# Editing a minibinder against an archaeal CRM domain protein

The target is a CRM domain-containing protein from Candidatus Pacearchaeota archaeon.

Target sequence: MTVQSEVKFQLGKNLVTPGAIKAIDNSLKTHKRVRISVLKAATRDRTELKKIAEEIKSKTEKKTEYRILGYTIILIKQ

Starting 90-residue minibinder: SKEELKKVDKFFEVFINLDNSLVKIKKKYPGVRYTIEAPAEPIEVNGKTVYSRGLALAMRGIKKSEIGDVIKETEDALKKFLDEVKKIKQ

Predicted starting complex, target first:
Amino acid sequence: MTVQSEVKFQLGKNLVTPGAIKAIDNSLKTHKRVRISVLKAATRDRTELKKIAEEIKSKTEKKTEYRILGYTIILIKQ
Amino acid sequence: SKEELKKVDKFFEVFINLDNSLVKIKKKYPGVRYTIEAPAEPIEVNGKTVYSRGLALAMRGIKKSEIGDVIKETEDALKKFLDEVKKIKQ
Repeated sequence: MTVQSEVKFQLGKNLVTPGAIKAIDNSLKTHKRVRISVLKAATRDRTELKKIAEEIKSKTEKKTEYRILGYTIILIKQ
Repeated sequence: SKEELKKVDKFFEVFINLDNSLVKIKKKYPGVRYTIEAPAEPIEVNGKTVYSRGLALAMRGIKKSEIGDVIKETEDALKKFLDEVKKIKQ
């Protein structure tokens, strides 16, 4: 089996905006997984990274779980 | 600023429109797989920090017999994306 198609977002200084949440929700309509790379300029604090992931999970309409690998949040549609 | 945040949010909307087009291409040519990314990096232009809006697209799994058709349809989707991005500056 080959690697699936995927969508990646980068989260910059603007952090979690309503437009970013809408785009993430829309991408989850057609993708099982969405990757969100958190740029160093946004945060270098691992604790803050978890808070960002929880905020995204709570604000998206699709039910998701997440994993954090380095500075990337992987949202997985449930 | 509020105005810059609105443009960033509109860019994400346009980006998703492009991804929807790529999903249709993948359905038409089932072996095709892609990675698409909307980078949002701060850069300096004339001493001012601005957010670079770009696009990275990688495609693979294109059958030899379908390369021409896949490339043409991908180009059409990208052209529409670029036209939509131009409208954001209005």

All structures and outcomes here come from computer prediction, not measurement, and real binding may differ.

## 1. Pro39 to Lys

With Pro39 to Lys in the binder's first strand, predicted engagement of the target intensifies greatly. The proline only grazes target Gln10, whereas the lysine packs against it. In the binder's first helix, Phe12 gains contact with target Leu11, Glu13 forms a salt bridge with target Lys22, and Ile16 packs on that same lysine. Binder Asp19 and Tyr34 lose their contacts with target His31.

This strand pairs with a target strand through backbone hydrogen bonds. Proline has no backbone NH and fits regular strands poorly, so its removal may matter more than the lysine itself. This design becomes the baseline.

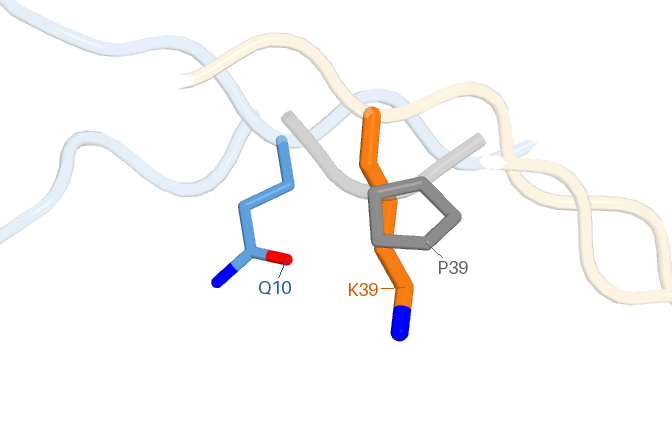
Pro39 to Lys beside target Gln10, with the old side chain in gray, the new one in orange and target residues in blue. Here and below, any dashes link polar atoms that lie close in one sampled model; the text follows the consensus of the predictions, so the two can differ.

## 2. Phe12 to Glu and Glu13 to His

Phe12 to Glu with Glu13 to His, both in the first helix, is predicted to be strongly unfavorable for binding. No reliable bound arrangement emerges. In the baseline, binder Phe12 covers target Phe9, Leu11, Gly19, Ala20 and Ala23, while binder Glu13 pairs with target Lys22. Burying a carboxylate on that nonpolar patch is probably costly, though the paired edits prevent assigning the loss to either. Neither is kept.

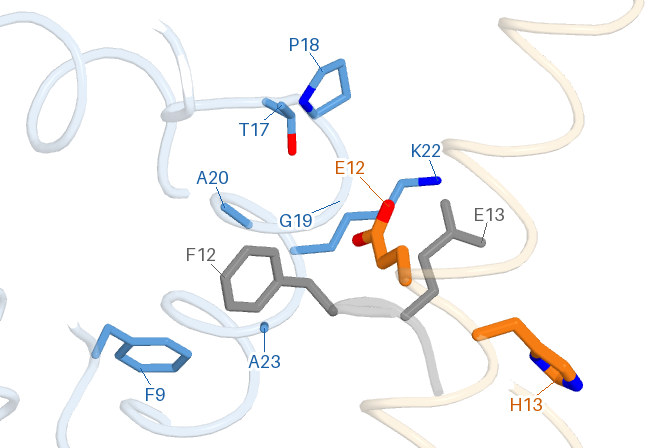
Phe12 to Glu and Glu13 to His, overlaid on the baseline pose near target Phe9, Gly19, Ala20, Lys22 and Ala23.

## 3. Ala38 to Leu

Set against the baseline, the Ala38 to Leu variant has inferior predicted binding. Either residue at this first-strand position makes backbone hydrogen bonds with target Lys8 and Gln10 and packs on target Phe9. The changes are elsewhere: binder Phe15 comes off target Val7, and binder Thr35 comes off target Lys8. Leucine gains no new partner, and its bulk may nudge the surrounding interface apart. Alanine stays.

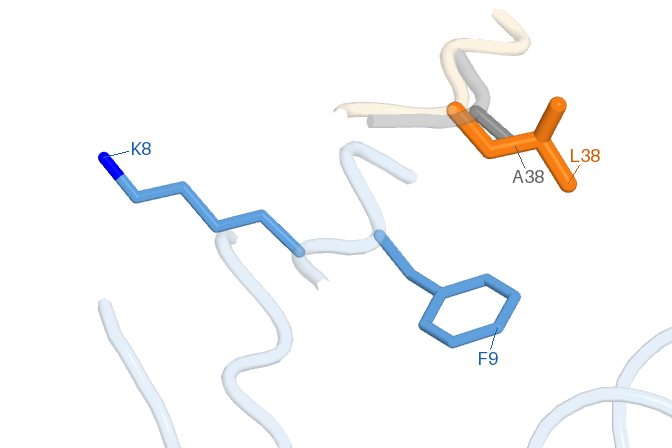
Ala38 to Leu next to target Lys8 and Phe9.

## 4. Asp19 to Leu and Ile36 to Leu

Modelled engagement wanes sharply with Asp19 to Leu in the first helix and Ile36 to Leu in the first strand, and the binder has no dependable placement. Binder Asp19 only brushes target Val7, Asn26, Ser27, Thr30 and His31. Binder Ile36 is more involved, pairing its backbone with target Glu6 and Lys8 and packing on target Val7.

Leucine lacks the beta branch that suits isoleucine to strands, and at position 19 it brings a nonpolar group into mostly polar surroundings. Either could be responsible, and both edits are dropped.

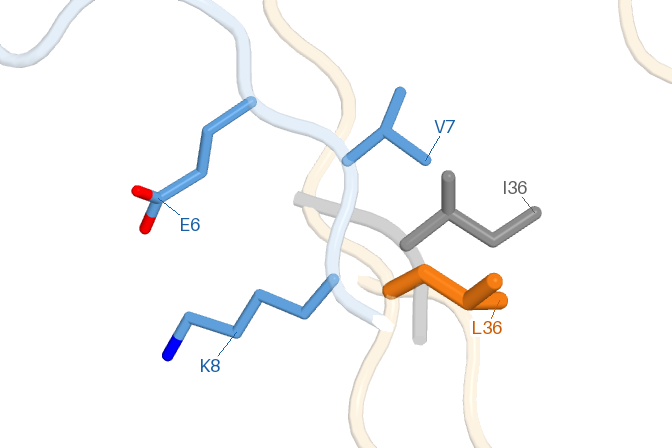
Ile36 to Leu, overlaid on the baseline pose beside target Glu6, Val7 and Lys8.

## 5. Phe12 to Ile and Glu13 to Leu

For Phe12 to Ile with Glu13 to Leu, the predicted effect on binding is very unfavorable. Of the patch that binder Phe12 covers, isoleucine reaches only target Ala20. Binder Leu13 cannot make the salt bridge to target Lys22 and merely skims target Gly19.

The rest of the helix shifts its contacts too. Binder Asp9 loses its hydrogen bond to the target Gly19 backbone, and binder Ile16 leaves target Lys22 and Asn26, although binder Asp19 regains target His31. Both new side chains are hydrophobic, so hydrophobicity alone seems insufficient here. The baseline stands.

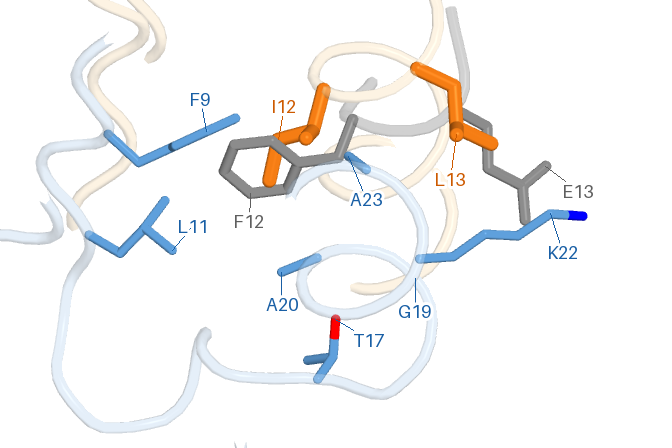
Phe12 to Ile and Glu13 to Leu near target Phe9, Leu11, Gly19, Ala20, Lys22 and Ala23.

## 6. Asp9 to His and Tyr51 to His

The variant with Asp9 to His in the first helix and Tyr51 to His in the second strand is expected to bind less well than the baseline. Binder Asp9 hydrogen bonds to target Thr17 and to the backbone of target Gly19. Histidine keeps the Gly19 bond and packing but loses Thr17, and the salt bridge from binder Glu13 to target Lys22 also disappears. Binder His51 rests on target Leu15, as the tyrosine does.

A short carboxylate may fit better at the start of this target helix, but the smaller ring at position 51 could also contribute. Neither edit carries forward.

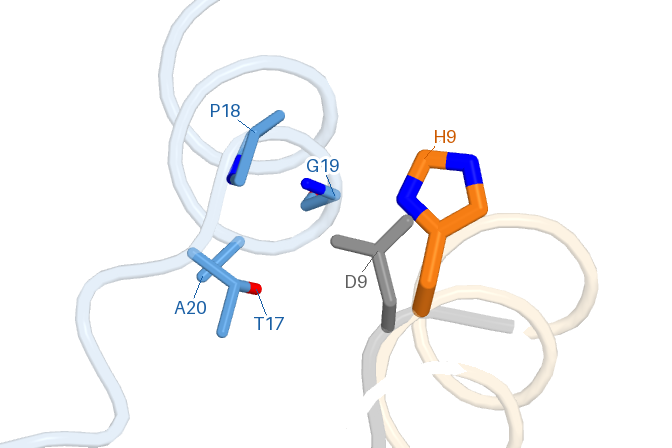
Asp9 to His beside target Thr17, Pro18, Gly19 and Ala20.

## 7. Phe12 to Ile

With Phe12 to Ile alone, predicted engagement falls steeply, and the complex cannot be modelled with confidence. Binder Glu13 is still present, so the edit at position 12 is enough to do the damage. Isoleucine probably cannot span the surface from target Phe9 and Leu11 to Gly19, Ala20 and Ala23 as a flat ring does. Phenylalanine stays.

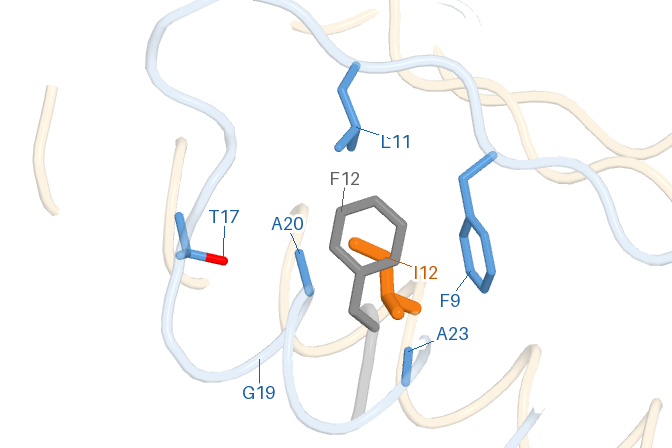
Phe12 to Ile near target Phe9, Leu11, Gly19, Ala20 and Ala23.

## 8. Phe12 to Val

Phe12 to Val is computed to be highly unfavorable for binding. The binder again has no trustworthy position on the target. Valine is smaller than isoleucine and would leave even more of the patch around target Phe9 and Ala20 uncovered. Both are also beta-branched, which is less comfortable in a helix. The edit is discarded.

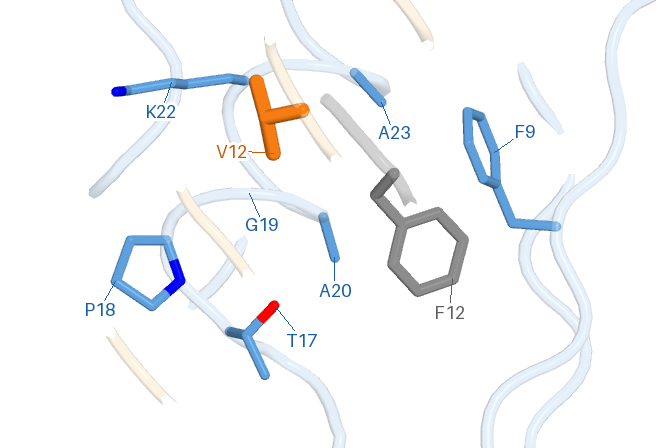
Phe12 to Val, overlaid on the baseline pose near target Phe9, Gly19, Ala20 and Ala23.

## 9. Asp19 to His and Glu37 to Gln

Compared with the baseline, Asp19 to His with Glu37 to Gln gives superior predicted binding. Where binder Asp19 makes only glancing contact, histidine packs on target Val7, Ser27 and His31. In the first strand, binder Gln37 keeps the glutamate's packing on target Lys8 and adds a hydrogen bond to target Gln10. Binder Thr35 loses its packing on target Lys8.

Histidine offers a ring for packing while remaining polar, which plausibly suits this mixed site, and glutamine can both donate and accept hydrogen bonds. Their shares of the gain cannot be separated. Both enter the new baseline.

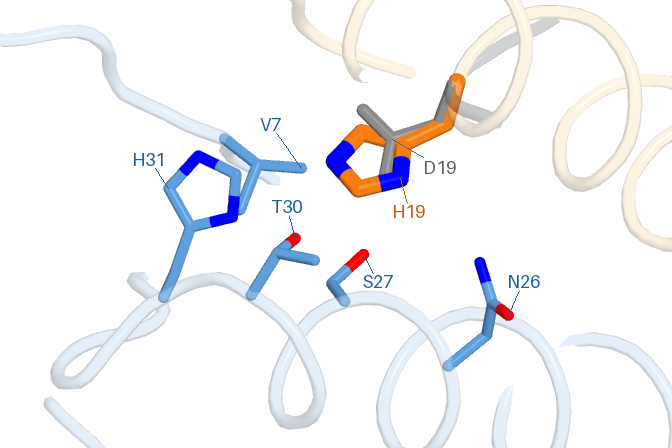
Asp19 to His among target Val7, Asn26, Ser27, Thr30 and His31.

## 10. Phe12 to Tyr

Engagement by the Phe12 to Tyr variant is predicted to weaken. Tyrosine still covers target Phe9, Gly19, Ala20 and Ala23, but loses target Leu11. Binder His19 gains a hydrogen bond to target Asn26, while binder Gln37 loses its bond to target Gln10.

The setback is milder than with isoleucine or valine, consistent with a need for an aromatic ring. The added hydroxyl finds no steady partner on the target and may fit poorly in this nonpolar spot. The baseline keeps phenylalanine.

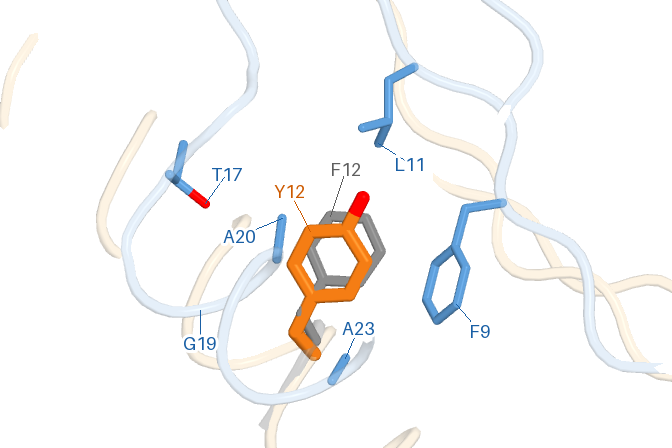
Phe12 to Tyr against target Phe9, Leu11, Gly19, Ala20 and Ala23.

## 11. Asp9 to Glu and Glu41 to Ile

Asp9 to Glu with Glu41 to Ile has a strongly unfavorable predicted effect on binding. The binder sits differently on the target. Binder Glu9 makes no consistent contact, giving up the aspartate's hydrogen bonds to target Thr17 and Gly19. In the first strand, binder Glu41 packs on target Leu39, whereas isoleucine lies against target Lys13 and Leu15.

Glutamate keeps the charge at position 9, so side-chain length may matter there. The isoleucine could equally be favoring the altered arrangement. Both edits are set aside.

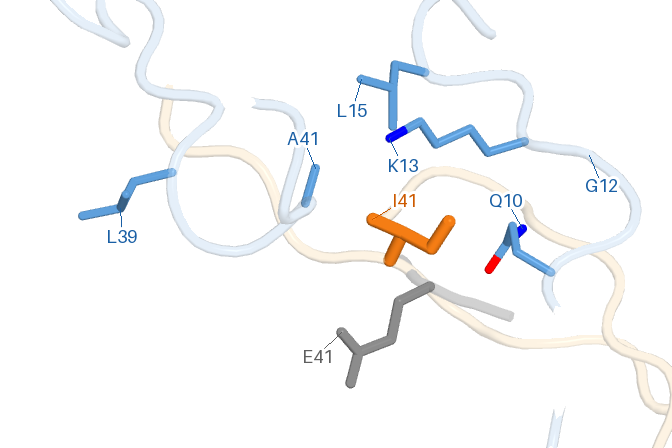
Glu41 to Ile near target Gln10, Lys13, Leu15 and Leu39.

## 12. Tyr29 to Phe and Lys89 to Glu

The variant with Tyr29 to Phe in a loop and Lys89 to Glu in the second helix is predicted to bind better than the baseline. Neither position touches the target consistently, before or after. The one new contact is a hydrogen bond from binder Thr35 to target Glu6.

The contacts do little to explain the gain, which might arise indirectly from the binder's fold or overall charge. Both edits carry forward into the new baseline.

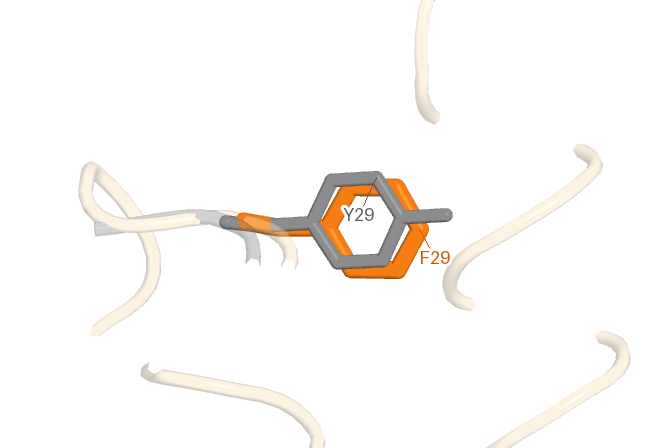
Tyr29 to Phe, with no target residue close enough to be drawn.

## 13. His19 to Val and Glu41 to Tyr

Computed engagement drops heavily with His19 to Val and Glu41 to Tyr, leaving no credible bound arrangement. In the baseline, binder His19 packs on target Val7 and Ser27, and binder Glu41 on target Leu39. Valine may be too short and nonpolar to replace the histidine, or tyrosine may crowd the end of the strand. This design cannot tell those explanations apart, and the baseline is unchanged.

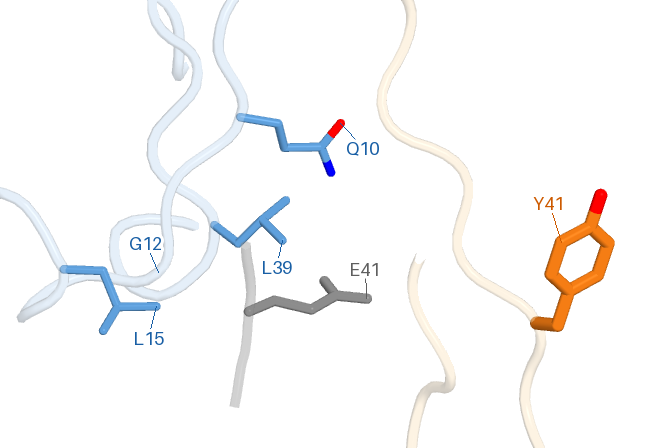
Glu41 to Tyr, overlaid on the baseline pose near target Gln10, Gly12, Leu15 and Leu39.

## 14. Thr35 to Gln and Lys39 to Thr

Thr35 to Gln with Lys39 to Thr, both in the first strand, has essentially no effect on predicted binding. Binder Thr35 hydrogen bonds to target Glu6 and packs on target Lys8, while glutamine only brushes target Val3 and Glu6. Binder Thr39 keeps the packing on target Gln10 and adds a hydrogen bond to it. Binder Gln37 also packs on that glutamine, and binder His19 bonds to target Ser27.

Gains and losses may cancel. Position 39 does not appear to need a positive charge, which fits the idea that removing proline is what counts. Neither edit is adopted.

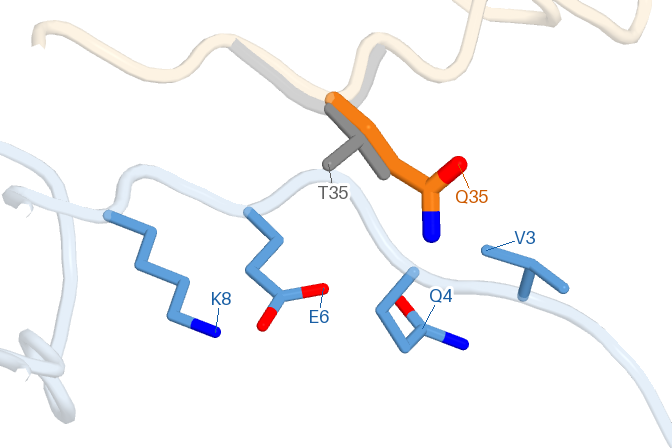
Thr35 to Gln near target Val3, Gln4, Glu6 and Lys8.

## 15. Ile36 to Tyr

Next to the baseline, the Ile36 to Tyr variant shows poorer modelled binding. Tyrosine preserves the backbone pairing with target Glu6 and Lys8 and the packing on target Val7, but its neighbors rearrange. Binder His19 leaves target Val7 and hydrogen bonds to target Thr30, binder Arg33 trades target Thr2 for Gln4, and binder Tyr34 loses its packing on target Ser5. The large ring probably fits this space less neatly than the compact isoleucine, which stays.

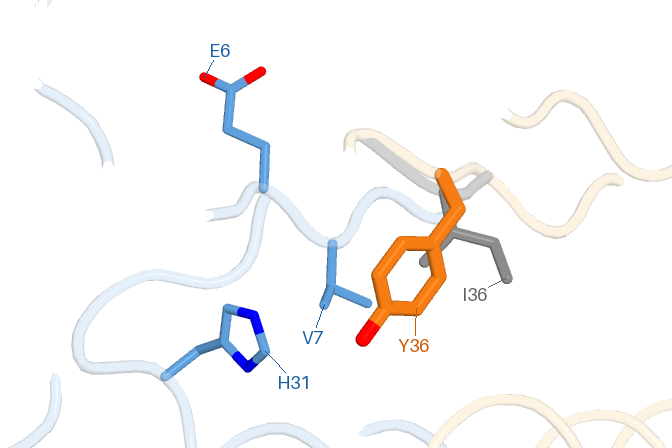
Ile36 to Tyr beside target Glu6, Val7 and His31.

## 16. Leu5 to Lys and Lys26 to Gln

With Leu5 to Lys and Lys26 to Gln, at opposite ends of the first helix, expected engagement declines. Both positions nevertheless gain contacts. Binder Leu5 grazes target Leu15, while lysine packs on it and bonds to the target Asn14 backbone. Binder Lys26 grazes target Ser5, while glutamine bonds to it and packs on target Val3.

Binder Gln37 adds packing on target Gln10, but binder Tyr34 loses its packing on target Ser5 and His31, and binder Arg33 moves from target Thr2 to Gln4. The new peripheral contacts may not repay the disturbance along the strand. Both edits are dropped.

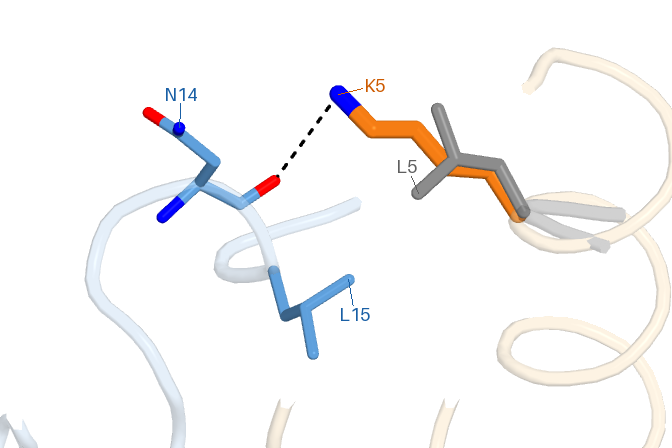
Leu5 to Lys next to target Asn14 and Leu15.

## 17. Glu66 to Asp

Glu66 to Asp, in the binder's second helix, makes no appreciable difference to predicted binding. Neither side chain has a steady contact with the target. Shortening a side chain away from the interface while keeping its charge would be expected to do little. The baseline retains glutamate.

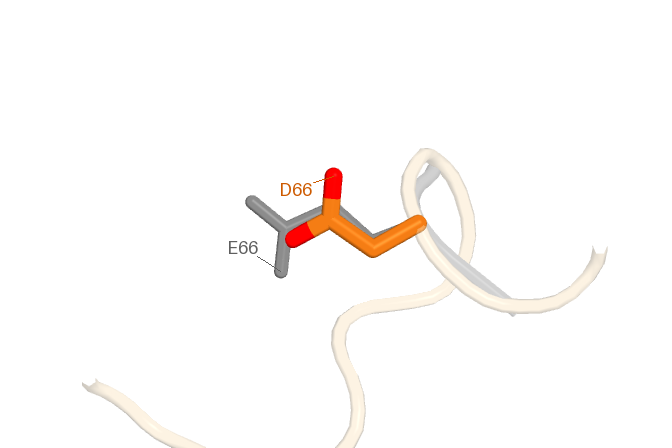
Glu66 to Asp, with no target residue near enough to appear.

## 18. Glu13 to Gln and Glu41 to Thr

In predicted binding, the variant with Glu13 to Gln and Glu41 to Thr is about level with the baseline. Binder Gln13 gives up the salt bridge to target Lys22 and only skims target Gly19. Binder Thr41 keeps contact with target Leu39 and adds target Gln10, and binder Pro42 now reaches target Leu39 too. Binder Phe12 loses target Ala23, and binder Thr35 and Gln37 lose their hydrogen bonds to target Glu6 and Gln10, respectively.

The salt bridge therefore seems dispensable, at least alongside this extra packing. Neither edit is kept.

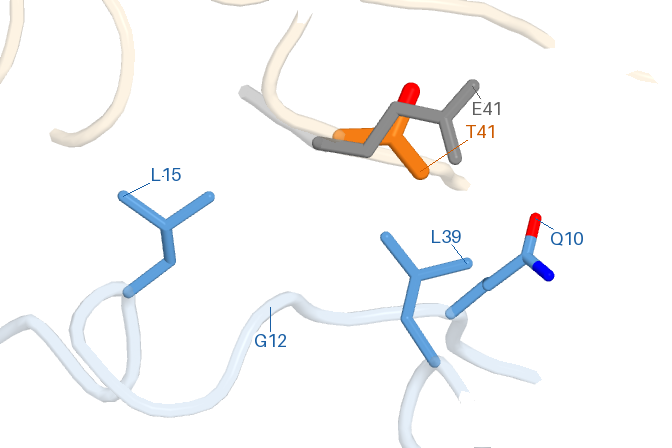
Glu41 to Thr near target Gln10, Gly12, Leu15 and Leu39.

## 19. Ala58 to Gly and Thr74 to Val

Predicted engagement persists about unchanged with Ala58 to Gly in the second strand and Thr74 to Val in the second helix. Neither position makes lasting contact with the target in either design. Binder Arg60 gains a hydrogen bond to the target Gln4 backbone, and binder Arg33 loses target Thr2. This small exchange at the edge of the interface appears to matter little, and the baseline stands.

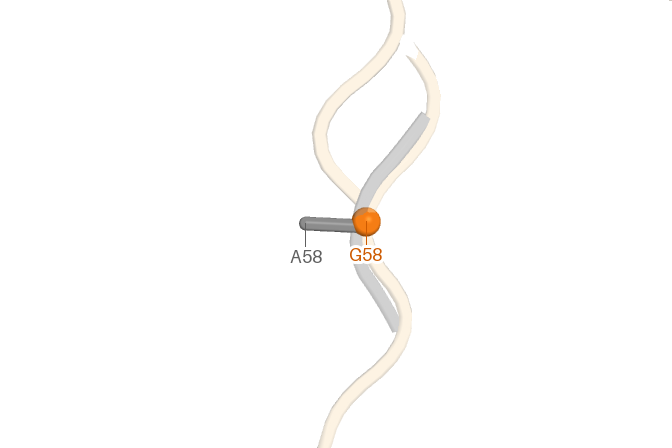
Ala58 to Gly, with no target residue within drawing range.

## What the predictions favor

The best is design 12, which carries Pro39 to Lys, Asp19 to His, Glu37 to Gln, Tyr29 to Phe and Lys89 to Glu. Its interface is modelled with confidence, and its predicted binding is far better than that of the starting design.

Final sequence: SKEELKKVDKFFEVFINLHNSLVKIKKKFPGVRYTIQAKAEPIEVNGKTVYSRGLALAMRGIKKSEIGDVIKETEDALKKFLDEVKKIEQ

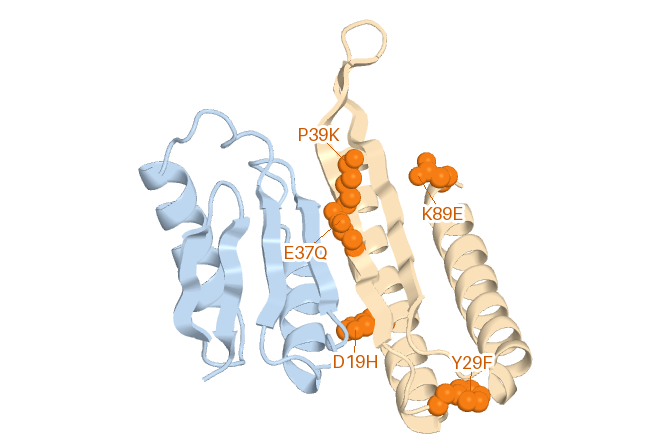
The final complex, with the target in pale blue, the binder in pale orange and the side chains that differ from the start as orange spheres.

The predictions favor a binder that pairs a strand with the target and lays a helix alongside. Binder Tyr34, Ile36, Ala38 and Ala40 make backbone hydrogen bonds along the target from Ser5 to Gly12. That strand does best with a compact branched residue at 36, a small one at 38 and no proline at 39, where lysine or threonine appears acceptable. Binder Gln37 adds a polar link to target Gln10.

On the helix, the clearest preference is for Phe12 over target Phe9, Leu11, Gly19, Ala20 and Ala23, flanked by binder Phe15 and Ile16. A short hydrogen-bonding aspartate at binder position 9 and a polar ring at 19 also look favorable, though that evidence comes from paired edits. The salt bridge from binder Glu13 to target Lys22 looks optional.

The models argue against aliphatic or hydroxyl-bearing replacements for binder Phe12, extra bulk at 36 or 38, and new peripheral contacts that come at the expense of packing along the paired strand.